Q: The target is a YbaK/aminoacyl-tRNA synthetase-associated domain-containing protein from Klebsiella: MEKHVVNQQELFNLFNELDIDYRYIEHPAMHSVRDKAHHAVSLPAQLLKNMLLKNSSGRHFYLYILDGEKRADLKALASEIGESRLSLATAGELKLLMSLQPGEVTPFALLNDTEQKIQVLLDISVDEQKLLGFHPLINTATVCISPADLQQFLRYSRHLSRRVGDIAGN

The starting design is a 73-residue minibinder: GEEEFKKVLEDLREALQFPMREGDITYKELYEYAVRHLELVDNVDIEDLSPDQKERVEKVVYETYVEEKAAQQ

Folding the sequences together gives this model.
């Protein structure tokens, strides 16, 4: 039998059960840096990049969350977290671990990582004073939640998180 | 500028080694991986590149594909 994949209704039901105060905003698809920059001025939340990364052996996976305008320095990140190298996971690995296509990456899909294979890395550029914007399993909407509510969600899904970016400098 | 773009191409060339080493990736899949890497890691939107820059990206992808496939024989 196929593994159950969490849908939007289940996600919103969970937000309500956890008392997560979210705002839902619809928009045209936001795949790229250009799309995100175009919408940044109109959303009441920080726009972020979400990347599924893996180490050189392919045995460790990380969801790296950072400001949408920040260029990612994967070599510096790897050094900071004690990995020899980090690379972007393939589309197949995204589908296998998170049940997502490229362009849909969101921490909310961690509900599909039932074996907790993914560790969350929160870049220092993620603003603790703003609402944070994430796709609610589709790329034509953004859910805005507080940093505290993101932590509540991560605890519920049993995914470890770590703040990063202190060593890299840029 | 040109110096920044050269660094982007060097980063891309290095990054493409990993999916090639892990299995039977097609040329199309490698190109799609490259586009994602440019957009997510390097903050480079492929649609903003000049025709010359696009050709240079395509060359990096093609050369990596051919070299790595030859090495796997």
């Amino acid at each position: 039998m196929e593994k159950h994949v969490v849908n939007q209704q289940e996600l919103f039901n969970l937000f309500n059960e956890l008392d997560i105060d979210y705002r839902y905003i619809e928009h045209p698809a936001m795949h790229s840096v250009r799309d995100k920059a175009h919408h940044a001025v109109s959303l009441p939340a920080q726009l972020l990049k979400n990347m599924l990364l893996k180490n050189s052996s392919g045995r460790h996976f990380y969801l790296y969350i950072l400001d949408g305008e920040k260029r990612a320095d994967l070599k510096a990140l790897a050094s900071e977290i004690g990995e020899s190298r980090l690379s972007l996971a393939t589309a197949g690995e995204l589908k296998l671990l998170m049940s997502l296509q490229p362009g849909e990456v969101t921490p909310f899909a961690l509900l599909n990582d039932t074996e907790q294979k993914i560790q969350v890395l929160l870049d220092i550029s993620v603003d603790e004073q703003k609402l944070l914007g994430f796709h609610p399993l589709i790329n034509t909407a953004t859910v805005c939640i507080s940093p505290a509510d993101l932590q509540q969600f991560l605890r519920y899904s049993r995914h470890l998180s770590r703040r990063v970016g202190d060593i890299a400098g840029n | 500028g040109e110096e920044e773009f050269k660094k982007v191409l060097e980063d891309l060339r290095e990054a493409l080694q990993f999916p090639m080493r892990e299995g039977d990736i097609t040329y199309k899949e490698l190109y799609e991986y490259a586009v994602r890497h440019l957009e997510l890691v390097d903050n480079v939107d492929i649609e903003d590149l000049s025709p010359d820059q696009k050709e240079r990206v395509e060359k990096v992808v093609y050369e990596t594909y051919v070299e790595e496939k030859a090495a796997q024989q």

Where do they meet?

A: The binder's second helix lies against target K49, M51, A72, L74 and L88 through T90. Its first helix reaches target K54, K75, R85 and S87, and a loop meets target R34 and E69. All structures and binding effects here are predictions from computer models, not measurements.

Q: What do V8->F and D42->E do to this starting parent?

A: They give a large predicted loss. In the first helix, V8 has no lasting target contact, and in the second, D42 only grazes target R71. The variant has no reliable placement, and these sparse contacts don't explain why.

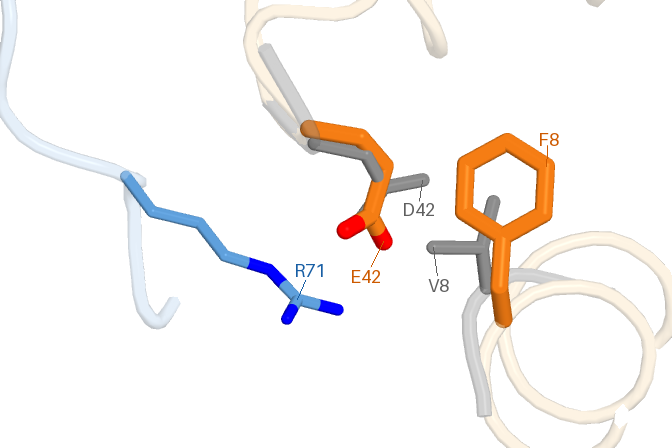
V8->F and D42->E overlaid on the parent's pose near target R71, with old side chains gray, new ones orange and target residues blue. Only one of the repeated predictions is pictured each time, with dashes for its possible hydrogen bonds; the text counts only contacts that most of the models share.

Q: What about Y33->N in the second helix?

A: It ranks far lower. Y33 hydrogen-bonds to the backbone of target L88 and rests against L88 and T90. Asparagine merely brushes T90, probably too short to replace the ring.

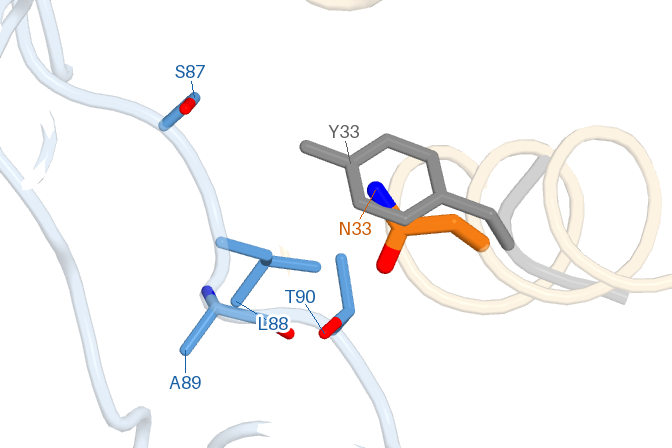
Y33->N beside target S87 through T90.

Q: And V41->E, further along that helix?

A: It is predicted to bind much worse, with no dependable pose. V41 makes a backbone hydrogen bond with target A72 and nestles against A72 and L74. That nonpolar patch likely suits a charge poorly.

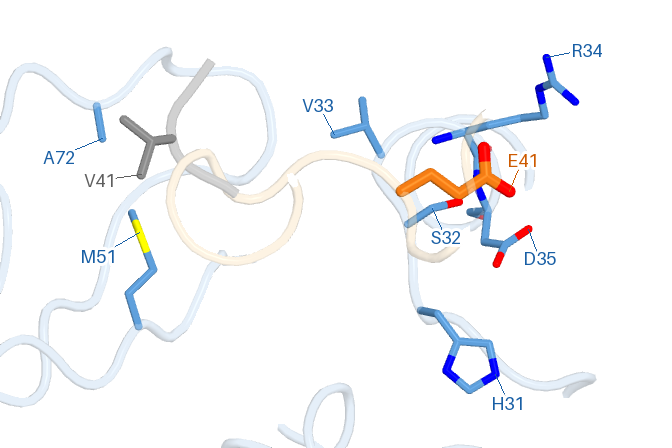
V41->E overlaid on the parent's pose, with target M51 and A72.

Q: How do V8->A and F18->K fare?

A: They rank far lower, and the placement is uncertain. F18, in the first helix, lies against target R85 and S87. Lysine removes the ring and could repel R85, though the change at V8 may also contribute.

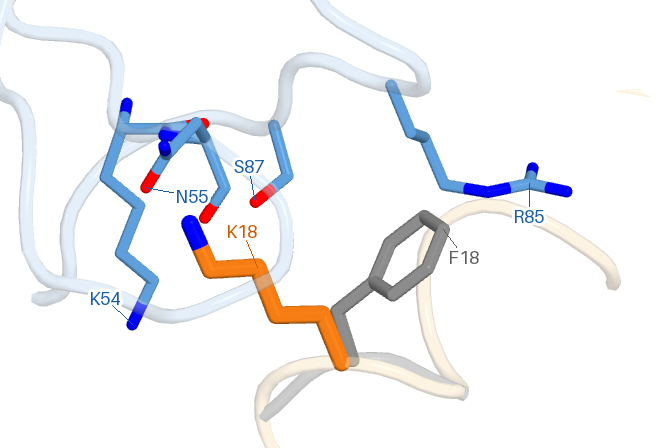
F18->K overlaid on the parent's pose, near target K54, R85 and S87.

Q: What about F18->H with Y33->Q?

A: The predicted loss is large. H18 still touches target R85 and hydrogen-bonds to S87. Q33 keeps the bond to target L88's backbone but loses the packing on L88 and T90, suggesting that hydrogen bonds cannot replace the larger rings.

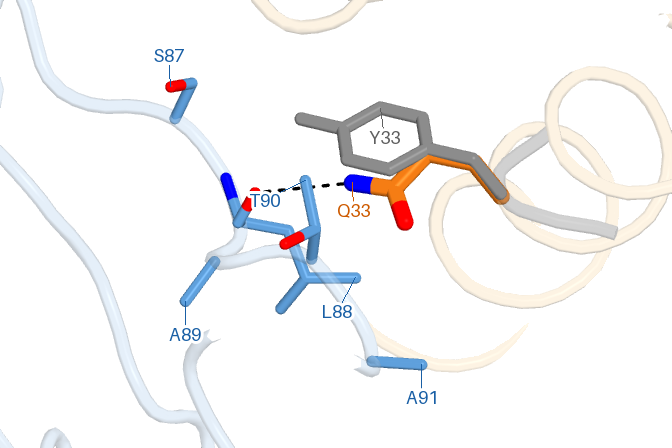
Y33->Q beside target S87 through A91.

Q: And F18->L alone?

A: This step ranks far lower, without a trustworthy pose. Leucine is hydrophobic too, so phenylalanine's flat shape may be what suits target R85 and S87.

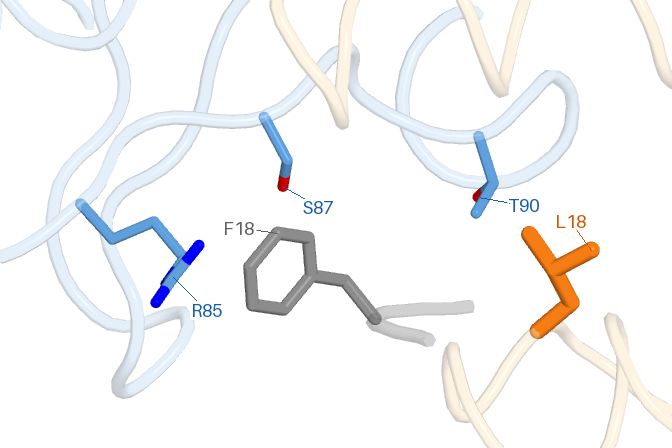
F18->L overlaid on the parent's pose, near target R85, S87 and T90.

Q: What does R36->K do in the second helix?

A: It is predicted to bind much worse. R36 lies against target L88 and P102 and hydrogen-bonds to the A89 backbone. Lysine keeps only P102, so charge alone seems insufficient. Binder R21 also ends up near target R85, a like charge.

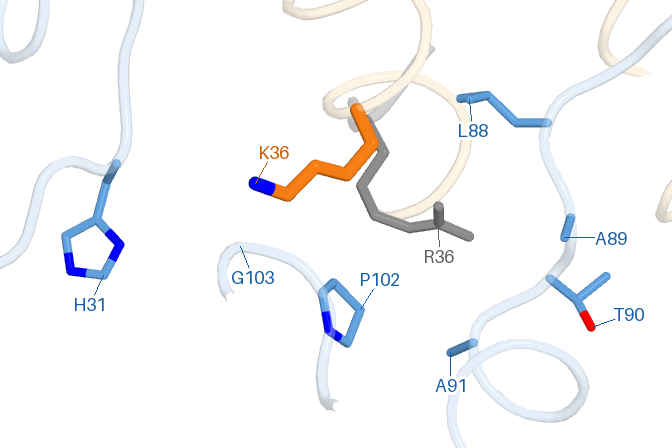
R36->K among target L88, A89 and P102.

Q: How about E39->Y with N43->S?

A: The ranking is essentially unchanged. In the second helix, E39 only skims target S32 and V33, whereas tyrosine packs on both and hydrogen-bonds to target K36. In the loop, S43 keeps N43's bond to target K49 but drops the one to E69's backbone. Binder D45 loses its salt bridge to target R34, and binder R21 nears R85. Gains and losses may cancel, and the parent stays.

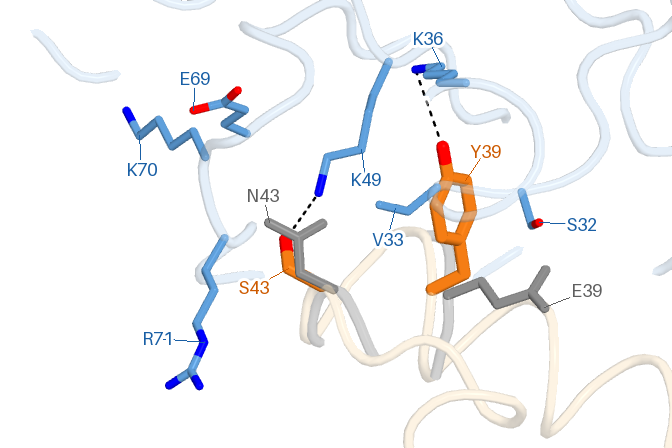
E39->Y and N43->S with target S32, V33, K36, K49 and E69.

Q: What happens with V8->D and V41->Y?

A: A large predicted loss follows, with no reliable pose. Tyrosine may crowd valine's place on target A72 and L74, while aspartate could disturb the binder's first helix. This step cannot separate the two.

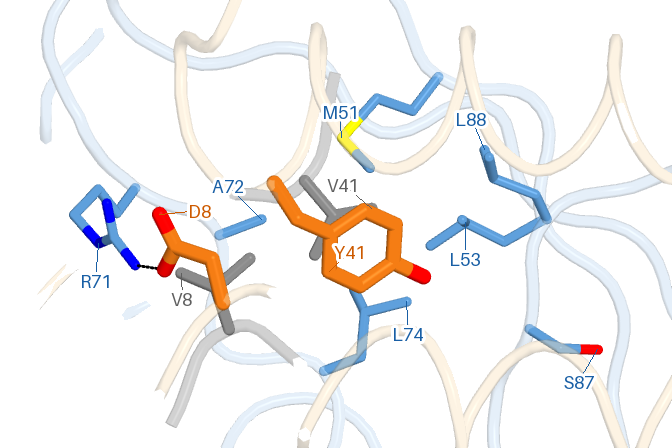
V8->D and V41->Y overlaid on the parent's pose, with target A72, L74 and L88.

Q: And H37->Y in the second helix?

A: It is predicted to bind better and becomes the parent. Histidine hardly reaches target L88, while tyrosine packs against it, plausibly covering more nonpolar surface. Elsewhere, binder E4 gains a salt bridge to target R71, and F18 loses its contact with S87.

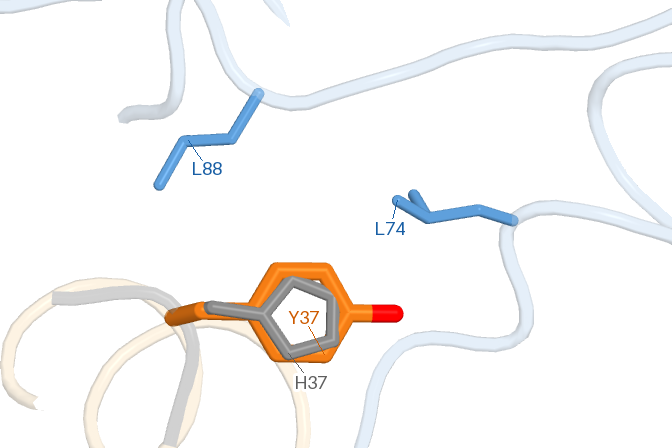
H37->Y near target L74 and L88.

Q: What does L40->W do in the same helix?

A: It ranks lower. L40 sits on target M51 and L88, its backbone hydrogen-bonded to K49. Tryptophan keeps that bond and M51, and adds packing on S32 and K49, but gives up L88. Fit apparently matters more than bulk.

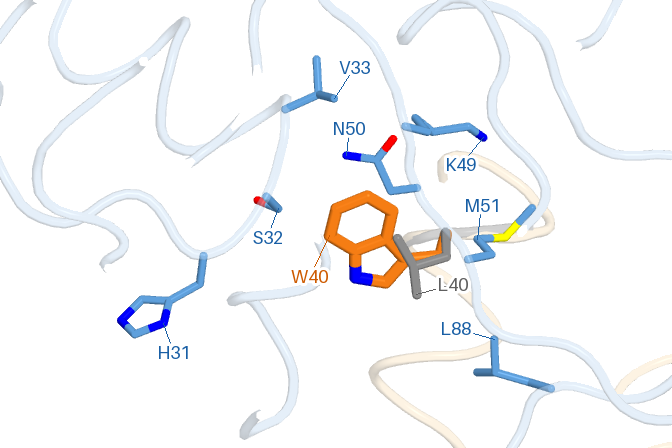
L40->W among target S32, K49, M51 and L88.

Q: What about E14->K in the first helix?

A: That is a predicted loss. E14 forms a salt bridge with target K75, which lysine cannot make, and K14 finds no stable partner. Binder D42 also loses a backbone bond the parent makes to target R71, although F18 regains S87.

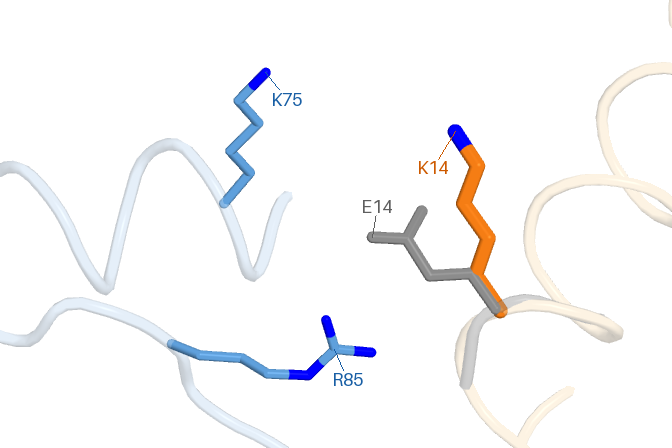
E14->K near target K75 and R85.

Q: And E47->D in the loop?

A: It ranks about level, so the parent stays. E47 only brushes target R34, and the shorter aspartate has no regular contact, so little seems at stake.

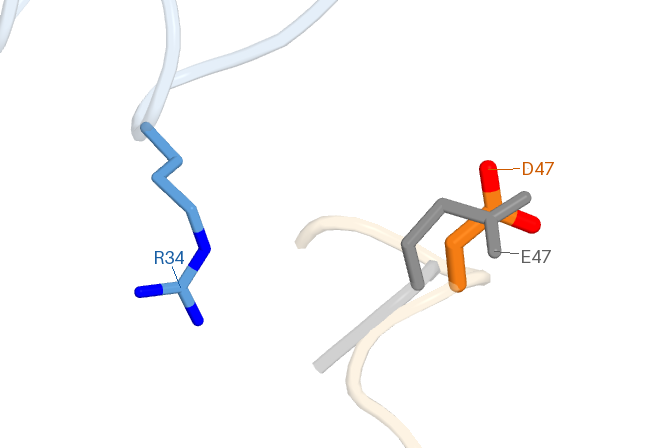
E47->D near target R34.

Q: How do R36->E and D42->R fare?

A: They are predicted to bind worse. E36 keeps target P102 but loses L88 and A89. R42 lacks the backbone bond to target R71 and brings a like charge toward it. Binder Y37 also comes off L88, and added contacts from F18 and N43 apparently don't compensate.

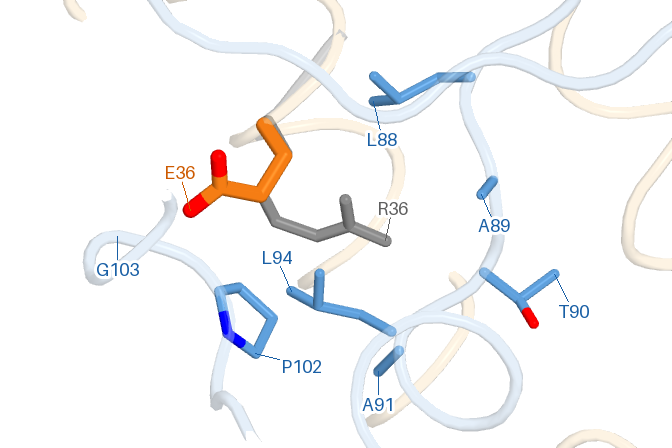
R36->E beside target L88, A89 and P102.

Q: What about F18->M with R36->K?

A: The pair ranks far lower and has no convincing placement. Methionine removes the ring against target R85, and lysine replaces the arginine at L88, A89 and P102. R36->K is costly alone in the starting design, so methionine's share is unclear.

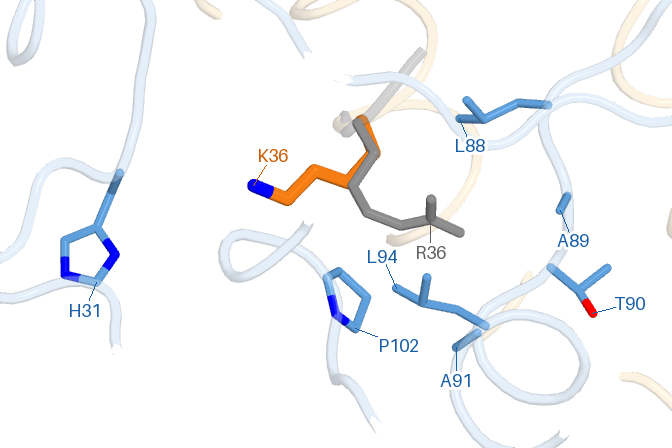
R36->K near target L88, A89 and P102.

Q: And F18->Y with D45->V?

A: They give a predicted gain, and both pass into the new parent. F18 touches only target R85, while Y18 hydrogen-bonds to K54 and E93 and packs against those two, S87 and T90. In the loop, D45 by now only grazes target S32, V33 and R34, whereas valine packs on R34. Keeping a ring while adding a hydroxyl looks useful, but neither change is tested alone.

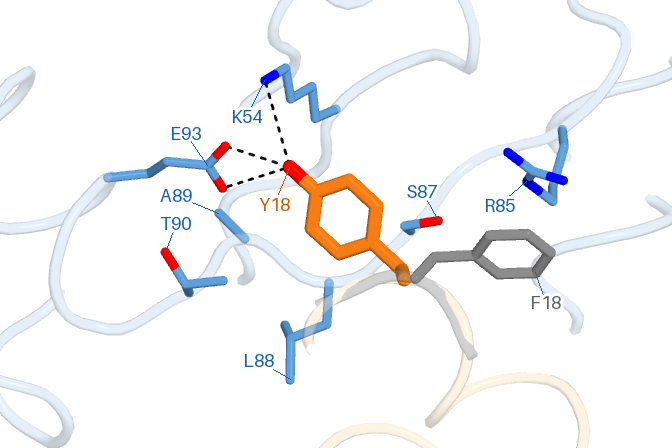
F18->Y among target K54, S87, T90 and E93.

Q: What do E14->M and L40->H do?

A: They rank lower. Methionine forfeits the salt bridge to target K75. Histidine retains target M51 and the backbone bond to K49 but loses L88, as tryptophan does. Binder Y18 also stops packing on target E93. Either change could be responsible.

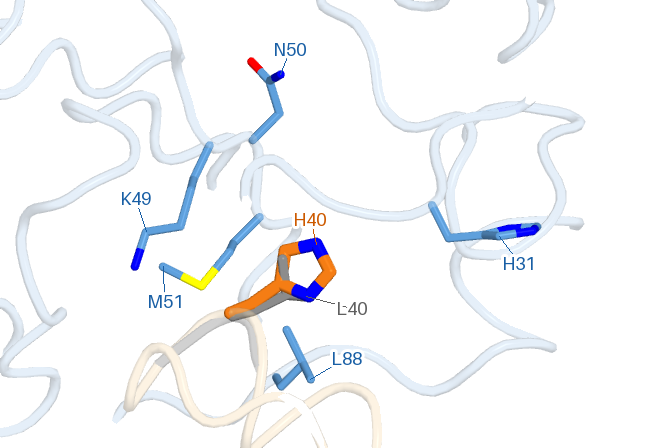
L40->H near target K49, M51 and L88.

Q: How about R21->Y with N43->W?

A: The variant is predicted to bind worse. Y21 removes a first-helix positive charge near target R85 but makes no lasting contact. W43 trades hydrogen bonds to target K49 and E69 for packing on V33 and E69. Binder V45 shifts from target R34 to V33, which binder E39 also engages. The lost hydrogen bonds may outweigh these additions.

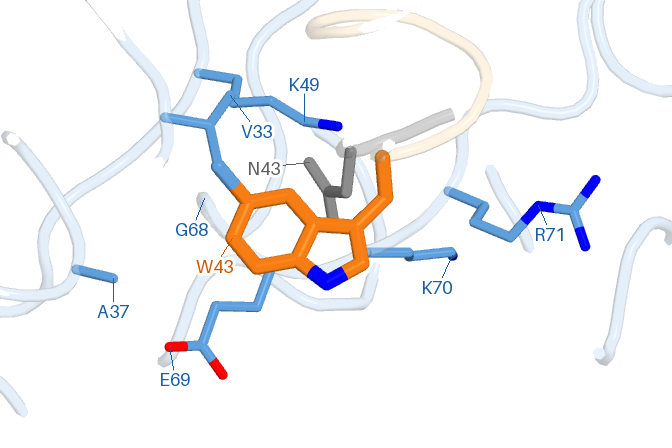
N43->W among target V33, K49 and E69.

Q: Which design comes out best?

A: The one carrying H37->Y, F18->Y and D45->V, which ranks far higher than the start and has a confidently modelled interface: GEEEFKKVLEDLREALQYPMREGDITYKELYEYAVRYLELVDNVVIEDLSPDQKERVEKVVYETYVEEKAAQQ

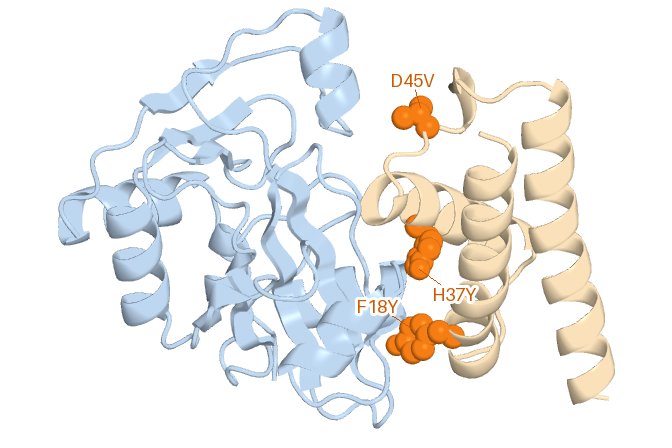
The final complex, target pale blue and binder pale orange, with side chains changed from the start as orange spheres.

Q: What does this target want from a binder?

A: The predictions favor close packing around target L88, from tyrosines at binder positions 33 and 37 and leucine at 40, with compact, nonpolar V41 against target A72 and L74. Arginine is preferred at 36, although in the final model it retains only target P102. Position 18 favors a six-membered aromatic ring, with tyrosine reaching target K54 and E93 in the best design, alongside V45 on target R34.

Around this core, binder E4, E14, E22 and D48 pair with target R71, K75, K54 and R34 respectively, though only E14 is tested. Position 43 appears to suit a small polar side chain that bonds to target K49.

The predictions argue against shrinking Y33, putting leucine at 18, replacing R36 with lysine, enlarging L40, charging V41 or reversing the charge of E14.